# Shaping an antibody against TonB

Our target is a protein from Enterobacteriaceae, annotated as the periplasmic binding protein TonB of a ferric siderophore transport system.

Here is its sequence: MKKGFIGTIFLCGMLLGCSSPAKNPHPKLLYSLPPAYPYYAQANRIEGDVSVRYNVGVDGKISKVWILKSEPQHLFDSAVIAAMAQWRYETNKPSQGLTKTIYFKLQAPSE

We start from this antibody Fv: VH: QVQLVQSGAEVKKPGASVKVSCKAFGYTFDLSYIHWVRQAPGQGLEWVGWILPIIGNTNYAQKFQGRVTMTRDTSISTAYMELSRLRSDDTAVYYCAREDLTSDNLDIWGQGTMVTVSS VL: DIQMTQSPSSVSASVGDRVTIACRASESVSNALNWYQQRPGKAPQLLIYAASNLQSGVPSRFSGSGSGTDFTLTINSLQPEDFATYYCQQGFSDPLTFGGGTKLEIK

The predicted pose of the binder on its target:
């Protein structure tokens, strides 16, 4: 990275937004809701995340889901699977090996 | 120990239905796929479909759509495959097999259930 | 559907030999390629998962390699108990598909 530009450069090198990945021809997600927060986790103030790999079928539904990582292990998995079963993508654009991380935070996003 | 135990052999006539059971032991049944794979005598392995017990959703191979139904009873950790309108080329050993949600392989197999379709 | 082509369809070899079995996918399956051993009259058993990882309890004479479309199972120092049929299987997408099998006969 050249330092000829004091106070700016980073421009592309230091600004994390400068290196956006090229957009792949993915189906668009048309409908989703966040997973329900598991009662046991909410009551005990447990936060976490689940990373998944999934496929989208020609019908725009998720055809299969795998758990890549789950913290805490197992605690949020069923909530994620149940939510993803309700997601709807564009039809006729089947896609394999999509990934996503779903976060469980205790702060409600709205008042 | 983790294992899958299947129901016994069946002999059926063409046009009948068969329902094979697969009982799981030693792991959390709800959070793994149960696949069904068949093998005709002297032939290779053919995927029939899967069920995910926690929500009961299924995916079937196209050639079985309309003839196969996969169900489960989570209270007894048991998966079922029912194949209807049987014909002689459905004669095969039917296996259930587990795919854990963290993998894409079939790591535990049932012992197989021979289904013979003959007049 | 992803077609899996397995070769050879059969092989005869002696105890102590090295045997190599090939599996080719019609399109990339990344590393989602598994190998199974099926002894006569028994259910298949997982040998290798994710192309190259040995399943627990599998002897180290078995190894897998490859990614994408071309995969290989290798058995070093063949033993009498290795007489079986071997199948590759892609776990990348439904429908799951298997290779046609390789029957290994020990002389």
């Amino acid at each position: 990275m050249k330092k000829g530009f004091i106070g700016t450069i980073f421009l592309c090198g230091m600004l994390l937004g400068c290196s956006s990945p090229a957009k792949n021809p993915h189906p668009k997600l048309l409908y989703s809701l966040p997973p329900a927060y598991p009662y046991y986790a909410q009551a005990n103030r447990i936060e976490g995340d689940v990373s998944v790999r999934y496929n989208v079928g020609v019908d725009g539904k998720i055809s299969k889901v795998w758990i890549l990582k789950s913290e805490p292990q197992h605690l949020f998995d069923s909530a994620v699977i149940a939510a993803m079963a309700q997601w709807r993508y564009e039809t006729n654009k089947p896609s394999q090996g999509l990934t996503k991380t779903i976060y469980f935070k205790l702060q409600a996003p709205s008042e | 120990q983790v294992q899958l135990v299947q129901s016994g052999a069946e002999v059926k006539k063409p046009g009948a239905s068969v329902k094979v059971s697969c009982k799981a032991f030693g792991y959390t049944f709800d959070l793994s796929y149960i696949h069904w794979v068949r093998q005709a005598p002297g032939q290779g392995l053919e995927w029939v479909g899967w069920i995910l017990p926690i929500i009961g959703n299924t995916n079937y191979a196209q050639k079985f759509q309309g003839r196969v139904t996969m169900t489960r009873d989570t209270s007894i950790s048991t998966a079922y495959m029912e194949l209807s309108r049987l014909r002689s080329d459905d004669t095969a050993v039917y296996y259930c097999a587990r795919e854990d949600l963290t993998s894409d392989n079939l790591d535990i197999w049932g012992q197989g259930t021979m289904v013979t379709v003959s007049s | 559907d992803i077609q899996m082509t397995q070769s050879p369809s059969s092989v005869s070899a002696s105890v102590g030999d090295r045997v190599t079995i090939a599996c080719r996918a019609s399109e990339s399956v990344s590393n989602a390629l598994n190998w199974y051993q099926q002894r006569p009259g028994k259910a298949p058993q997982l040998l290798i998962y994710a192309a190259s990882n040995l399943q627990s309890g599998v002897p180290s004479r078995f190894s897998g390699s490859g990614s994408g479309t071309d995969f290989t199972l290798t058995i070093n120092s063949l033993q009498p108990e290795d007489f079986a049929t071997y199948y590759c299987q892609q776990g990348f997408s439904d429908p799951l598909t298997f290779g046609g099998g390789t029957k290994l006969e020990i002389k």

The site on the target combines a strand surface, including Arg53 and the stretch from Ser63 to Ile67, with a helix face bearing Ser78, Ile81 and Ala85. Numbering runs sequentially along each chain, without an antibody scheme. All the structures and binding effects are computed, not measured, and may be mistaken.

Each round modifies the best design so far, which we call the baseline.

## The VH loops along the target's strand

We begin in CDR-H2 with VH N57L, and the modelled interface improves. Asparagine has no lasting partner, whereas leucine rests against the target's Ser63, plausibly extending the covered surface. Nearby, VH Ile55 shifts from the target's Ala82 to Ile81 and Ala85. This becomes our baseline.

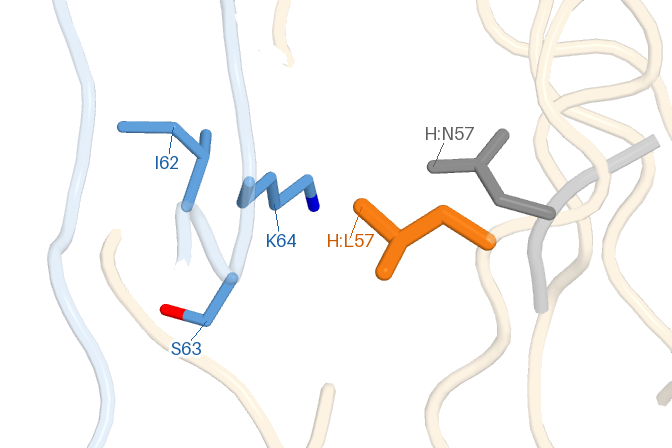
VH N57L beside target Ile62, Ser63 and Lys64, with the old side chain gray, the new one orange and the target's residues blue. In every panel, a dashed line is a polar contact in that particular model; the text follows the consensus of the predictions, so the two can differ.

Round two tries VH L101W in CDR-H3, which is far inferior by the score. The leucine lies against the target's Ile67, and their backbones share a hydrogen bond. With tryptophan, the antibody cannot be placed reliably, so we can only suspect that the ring is too large.

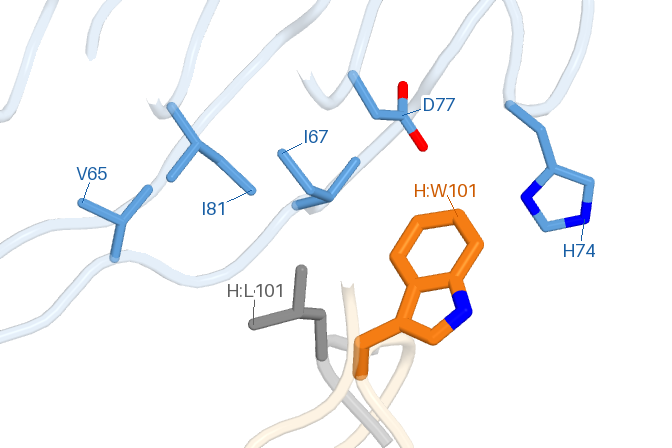
VH L101W among target Val65, Ile67, His74, Asp77 and Ile81.

Next comes VH E99Q, also in CDR-H3, and the modelled interaction gets much stronger. Glutamate forms a salt bridge with the target's Lys64, while glutamine only grazes that lysine and Trp66. Why might giving up a salt bridge help? The lysine already pairs with VL Asp94, so a second acid may cost more to strip of water than it returns. We carry glutamine forward.

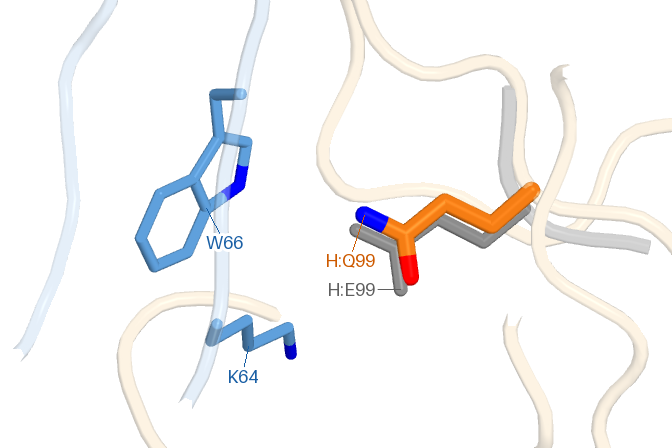
VH E99Q beside target Lys64 and Trp66.

At the same position, VH Q99D makes the modelled interaction much weaker. The shorter aspartate loses even those light contacts and restores the negative charge. Both acids trail glutamine, which suggests that this spot prefers a neutral side chain.

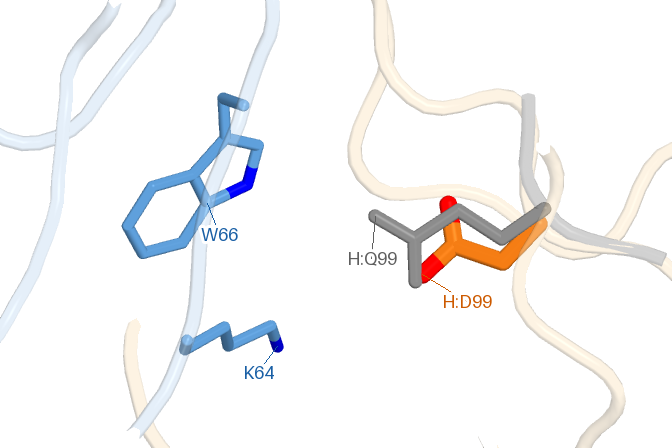
VH Q99D beside target Lys64 and Trp66.

In round five, VH L101F, the modelled interface deteriorates sharply. Leucine's packing and backbone bond with the target's Ile67 again give way to an uncertain arrangement. Two aromatics now behave alike, so greasiness alone seems insufficient, and shape probably matters.

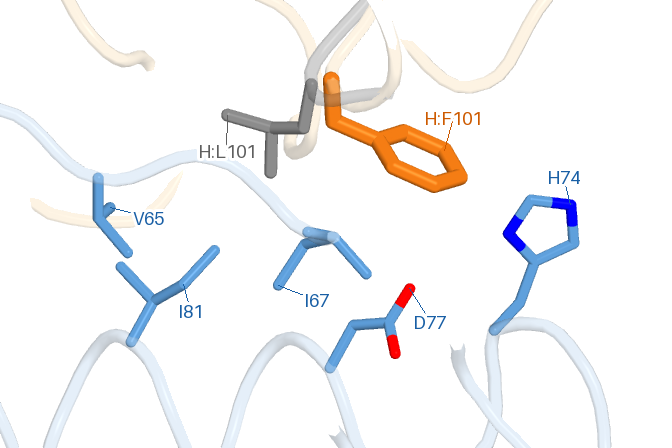
VH L101F among target Val65, Ile67, His74, Asp77 and Ile81.

## The periphery and the helix face

Round six combines VH I34T/D100R with VL F92K, and the result is superior by the score. These positions lie in CDR-H1, CDR-H3 and CDR-L3, and none holds a stable contact with the target before or after, so the contacts offer no explanation. Added positive charge or altered loop shape could contribute, but we cannot credit any one substitution. All three enter the baseline.

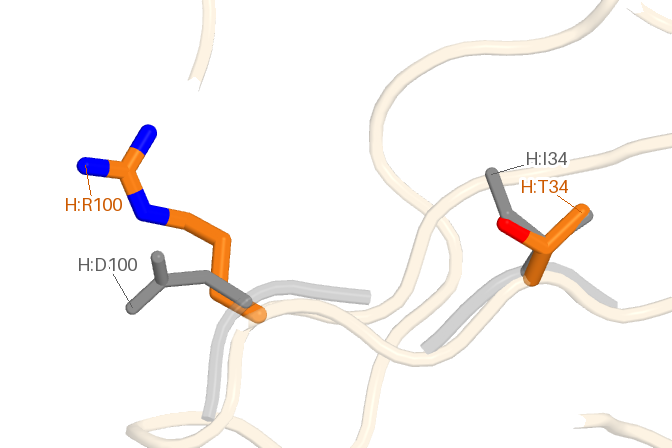
VH I34T/D100R, with no target residue near enough to draw.

Back in CDR-H2, VH I55Y is far inferior by the score. Tyrosine meets the target's Ile81 and Ala85 just as isoleucine does, and VH Ile54 gains contact with that same Ile81. Farther off, VH Asp104 loses its salt bridge to the target's Arg53. The cause is unclear, though a rigid ring with a polar tip may fit this nonpolar patch poorly.

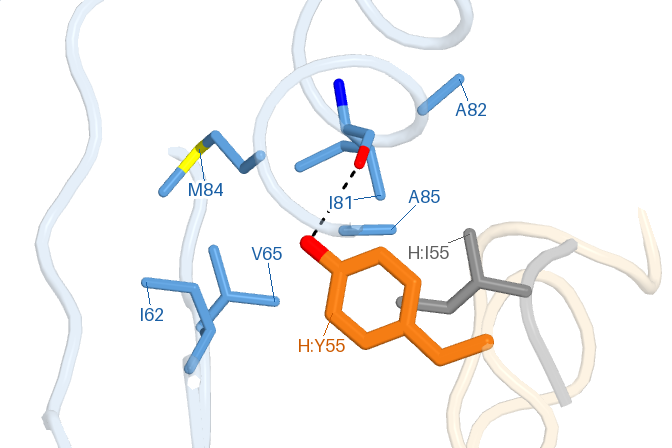
VH I55Y facing target Ile62, Val65, Ile81, Ala82, Met84 and Ala85.

With VH S103P in CDR-H3, the modelled interface deteriorates. Serine brushes the target's Trp66, and proline has no persistent contact. VH Leu101 loses its backbone bond to the target's Ile67, VH Thr102 trades packing against that residue for a hydrogen bond to its backbone, and VH Asp104 settles against the target's Trp66. Proline's constrained backbone probably reshapes the loop.

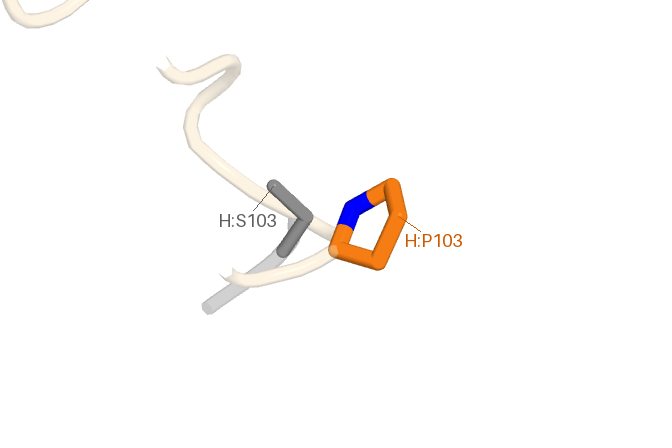
VH S103P, with no target residue close enough to show.

Round nine, VH I55M, leaves the modelled interaction about as strong as before. Methionine keeps the target's Ile81 and Ala85 and reaches Ile62, while VH Leu31 and Ile54 also meet the target's Ile81. A flexible nonpolar chain seems acceptable here. The bridge to the target's Arg53 disappears again, so its loss alone is unlikely to explain the tyrosine result. We keep isoleucine.

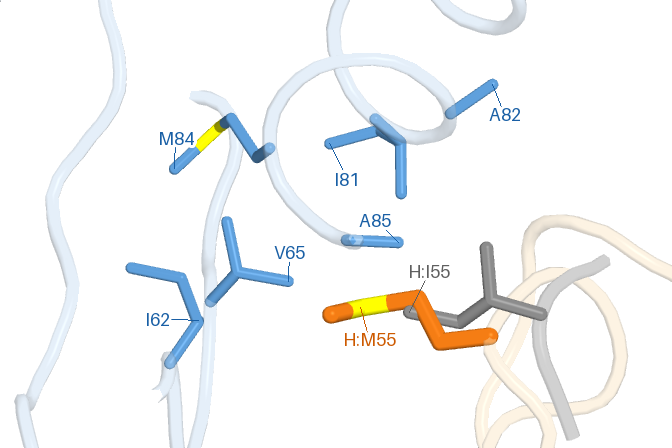
VH I55M facing target Ile62, Val65, Ile81, Ala82, Met84 and Ala85.

## Around the target's Arg53, Lys64 and Trp66

Now we take VH D104E in CDR-H3, which is roughly level by the score. The longer acid preserves the salt bridge with the target's Arg53 but drops the hydrogen bond to Trp66, suggesting that this bond is dispensable. Aspartate stays.

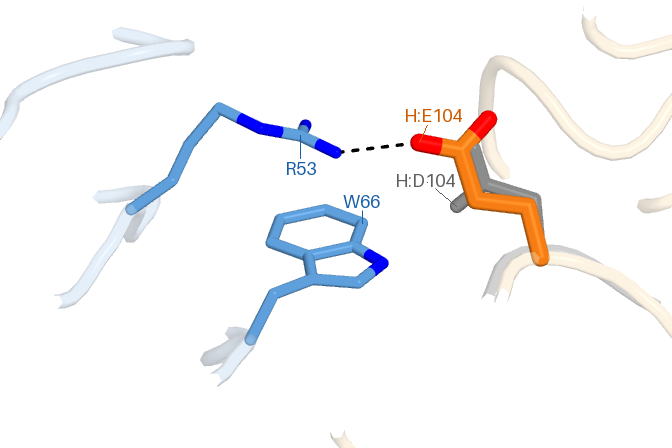
VH D104E beside target Arg53 and Trp66.

In CDR-H1, VH Y33V makes the modelled interaction weaker. Tyrosine lies against the target's Lys64 and hydrogen-bonds to the backbone of Val65. Valine does neither, presumably because it is short and has no hydroxyl. The bridge between VH Asp104 and the target's Arg53 also goes.

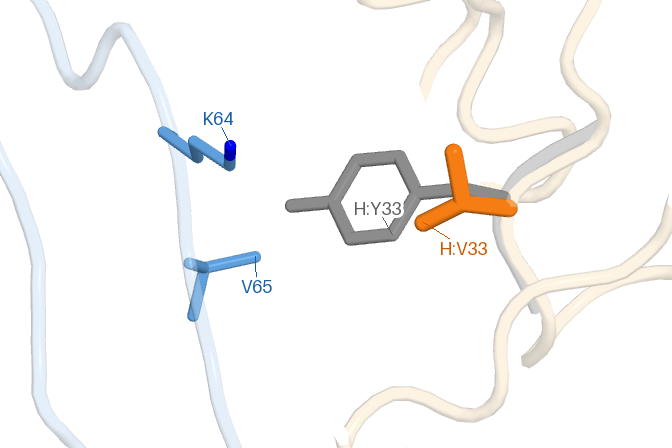
VH Y33V beside target Lys64 and Val65.

Round twelve brings VH S103G, and the modelled interface holds about steady. Glycine skims the target's Trp66 as serine does, although VH Thr102 loses contact with the target's Ile67. The serine side chain apparently contributes little, which fits a backbone explanation for proline. The baseline is unchanged.

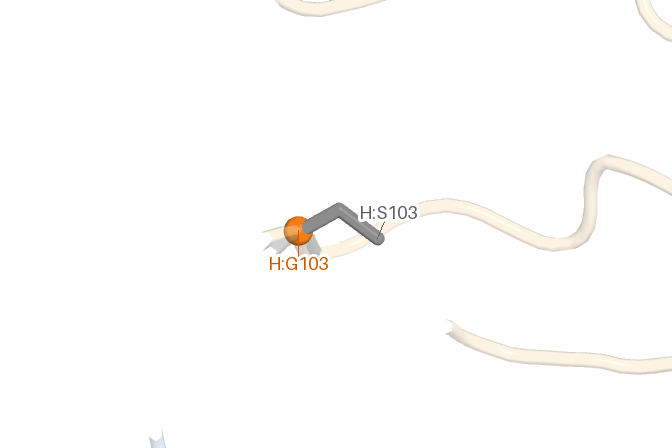
VH S103G, with no target residue within drawing range.

The combination VH Y33D/L57F/S103L is far inferior by the score. In the baseline, these positions touch the target's strand from Ser63 to Trp66, but the variant has no dependable placement to compare. Losing the tyrosine is a reasonable suspect, given the valine result, though we cannot separate the three substitutions.

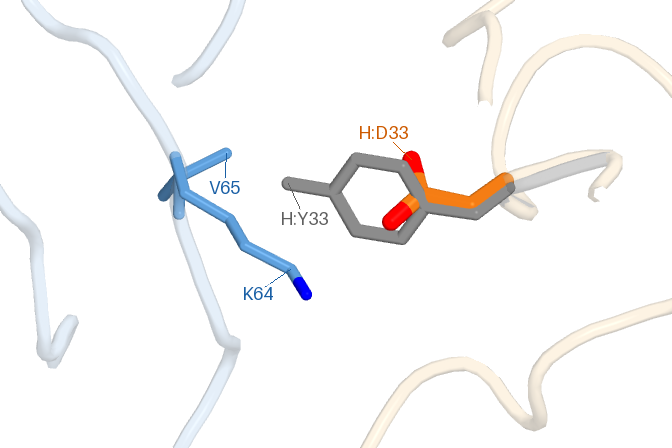
VH Y33D near target Lys64 and Val65, with the variant laid onto the earlier design's pose.

Over in CDR-L3 we try VL D94T, and the modelled interaction gets much weaker. Aspartate forms a salt bridge with the target's Lys64, while neutral threonine finds no steady partner. VH Thr102 and Asp104 also lose their links to the target's Ile67 and Arg53, but each of those losses is tolerated in another round. The likelier cause is that the lysine is left without a countercharge.

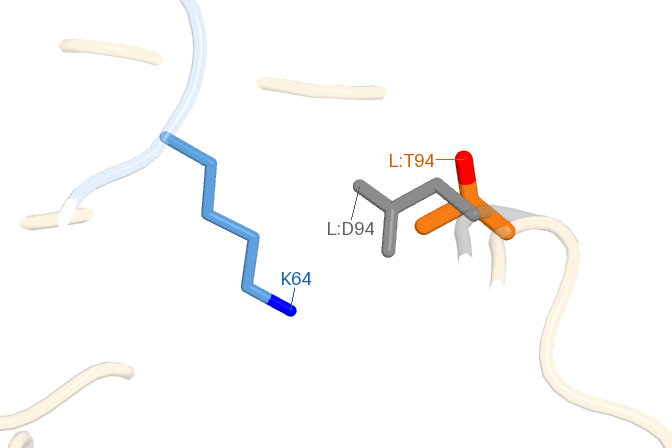
VL D94T beside target Lys64.

## Across helix and strand

Round fifteen is VH L31T in CDR-H1, about equal to the baseline by the score. Both side chains sit against the target's Ser78, a small polar residue that apparently accepts either neighbour. We stay with leucine.

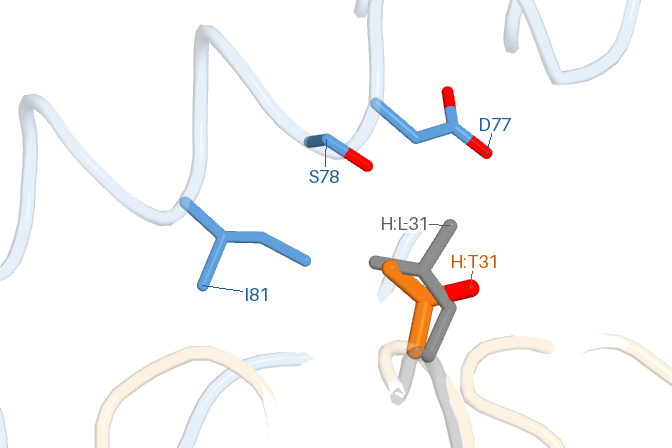
VH L31T near target Asp77, Ser78 and Ile81.

With VH W50Q/L101D/T102W, the modelled interface deteriorates greatly. In CDR-H2, glutamine retains tryptophan's contact with the target's Lys64 and adds a hydrogen bond. VH position 102 switches from the target's Ile67 to Trp66. Aspartate at VH 101 hardly reaches the target's Ile67, giving up leucine's backbone bond and its packing there and against Ile81. Placing a charge beside two isoleucines is plausibly costly, although this round does not isolate it.

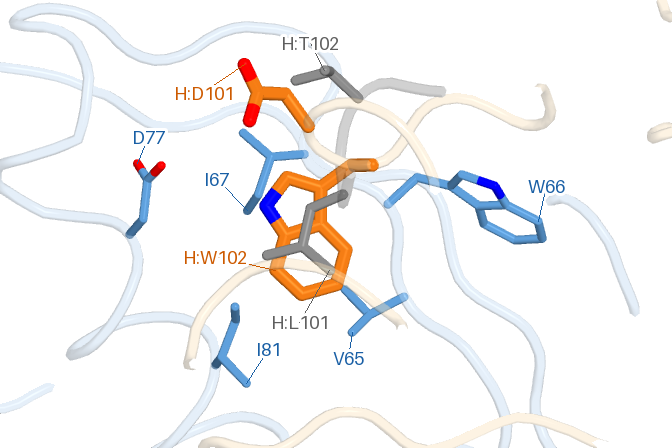
VH L101D/T102W among target Val65, Trp66, Ile67, Asp77 and Ile81.

We turn to VH Y33W, and the modelled interaction becomes far weaker. Tryptophan lies against the target's Lys64 and Val65 but lacks tyrosine's hydrogen bond to the valine backbone. It fares worse than the small side chain of round eleven, so excess bulk may add to the cost of the missing bond.

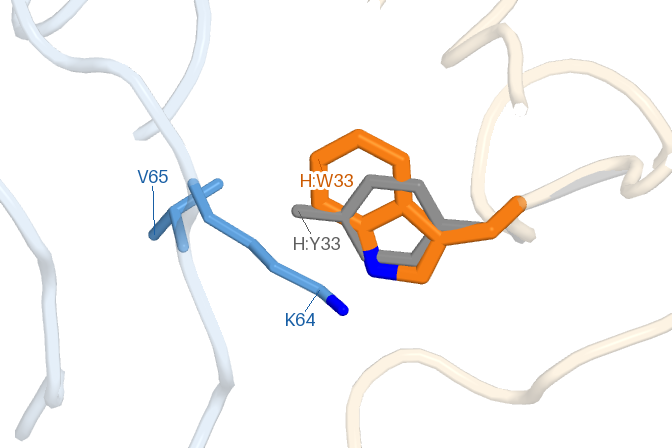
VH Y33W beside target Lys64 and Val65.

Round eighteen joins VH T34I/L57T with VL G91T and is far inferior by the score. Threonine at VH 57 loses leucine's contact with the target's Ser63, while VH Asp104 gains packing against the target's Trp66. Neither VH 34, now back to isoleucine, nor VL 91 engages the target steadily in either form. Lost packing and indirect effects on the loops could both contribute.

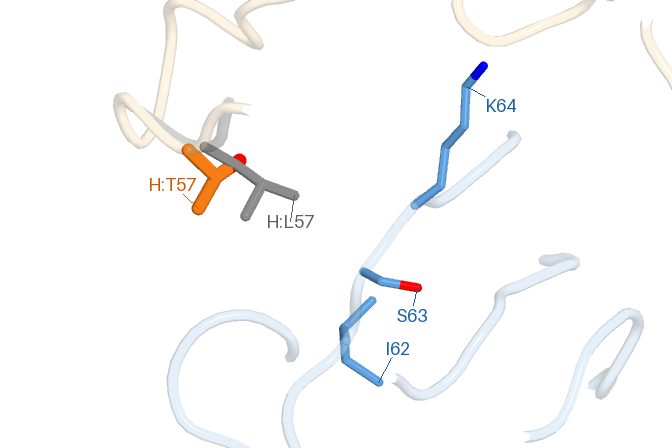
VH L57T beside target Ile62, Ser63 and Lys64.

## The interface as a whole

The best design is the baseline from round six, carrying VH I34T/N57L/E99Q/D100R and VL F92K. It is far superior to the start by the score, and its interface is predicted with confidence.

Here is its sequence: VH: QVQLVQSGAEVKKPGASVKVSCKAFGYTFDLSYTHWVRQAPGQGLEWVGWILPIIGLTNYAQKFQGRVTMTRDTSISTAYMELSRLRSDDTAVYYCARQRLTSDNLDIWGQGTMVTVSS VL: DIQMTQSPSSVSASVGDRVTIACRASESVSNALNWYQQRPGKAPQLLIYAASNLQSGVPSRFSGSGSGTDFTLTINSLQPEDFATYYCQQGKSDPLTFGGGTKLEIK

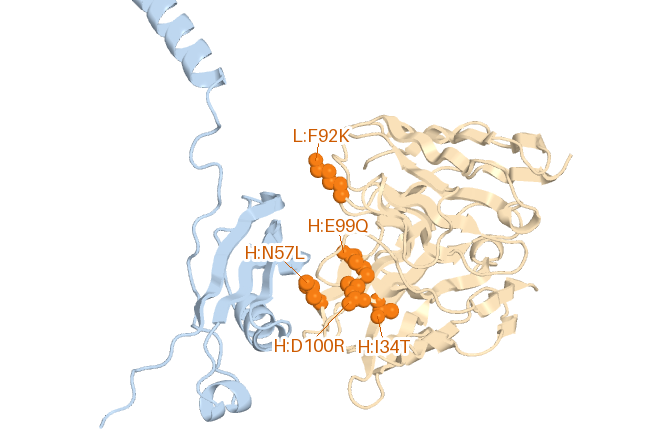
The whole final complex, with the target pale blue, the binder pale orange and the side chains that differ from the start as orange spheres.

So what does this target want? Around its Lys64, the predictions favor one acid, VL Asp94, and neutral glutamine at VH 99. They favor tyrosine at VH 33, which both covers the lysine and bonds to the target's backbone. VH Trp50 also flanks the lysine, though it is never tested alone.

Along the strand and helix, the predictions favor medium-sized nonpolar side chains: leucine at VH 101 against the target's Ile67 and Ile81, with its backbone bond intact, leucine at VH 57 against Ser63, and isoleucine or methionine at VH 55 against Ile81 and Ala85. They allow threonine at VH 31, glycine at VH 103 and glutamate at VH 104. They disfavor the aromatics tried at VH 55 and 101, an acid at VH 99, proline at VH 103, and the loss of VH Tyr33 or VL Asp94.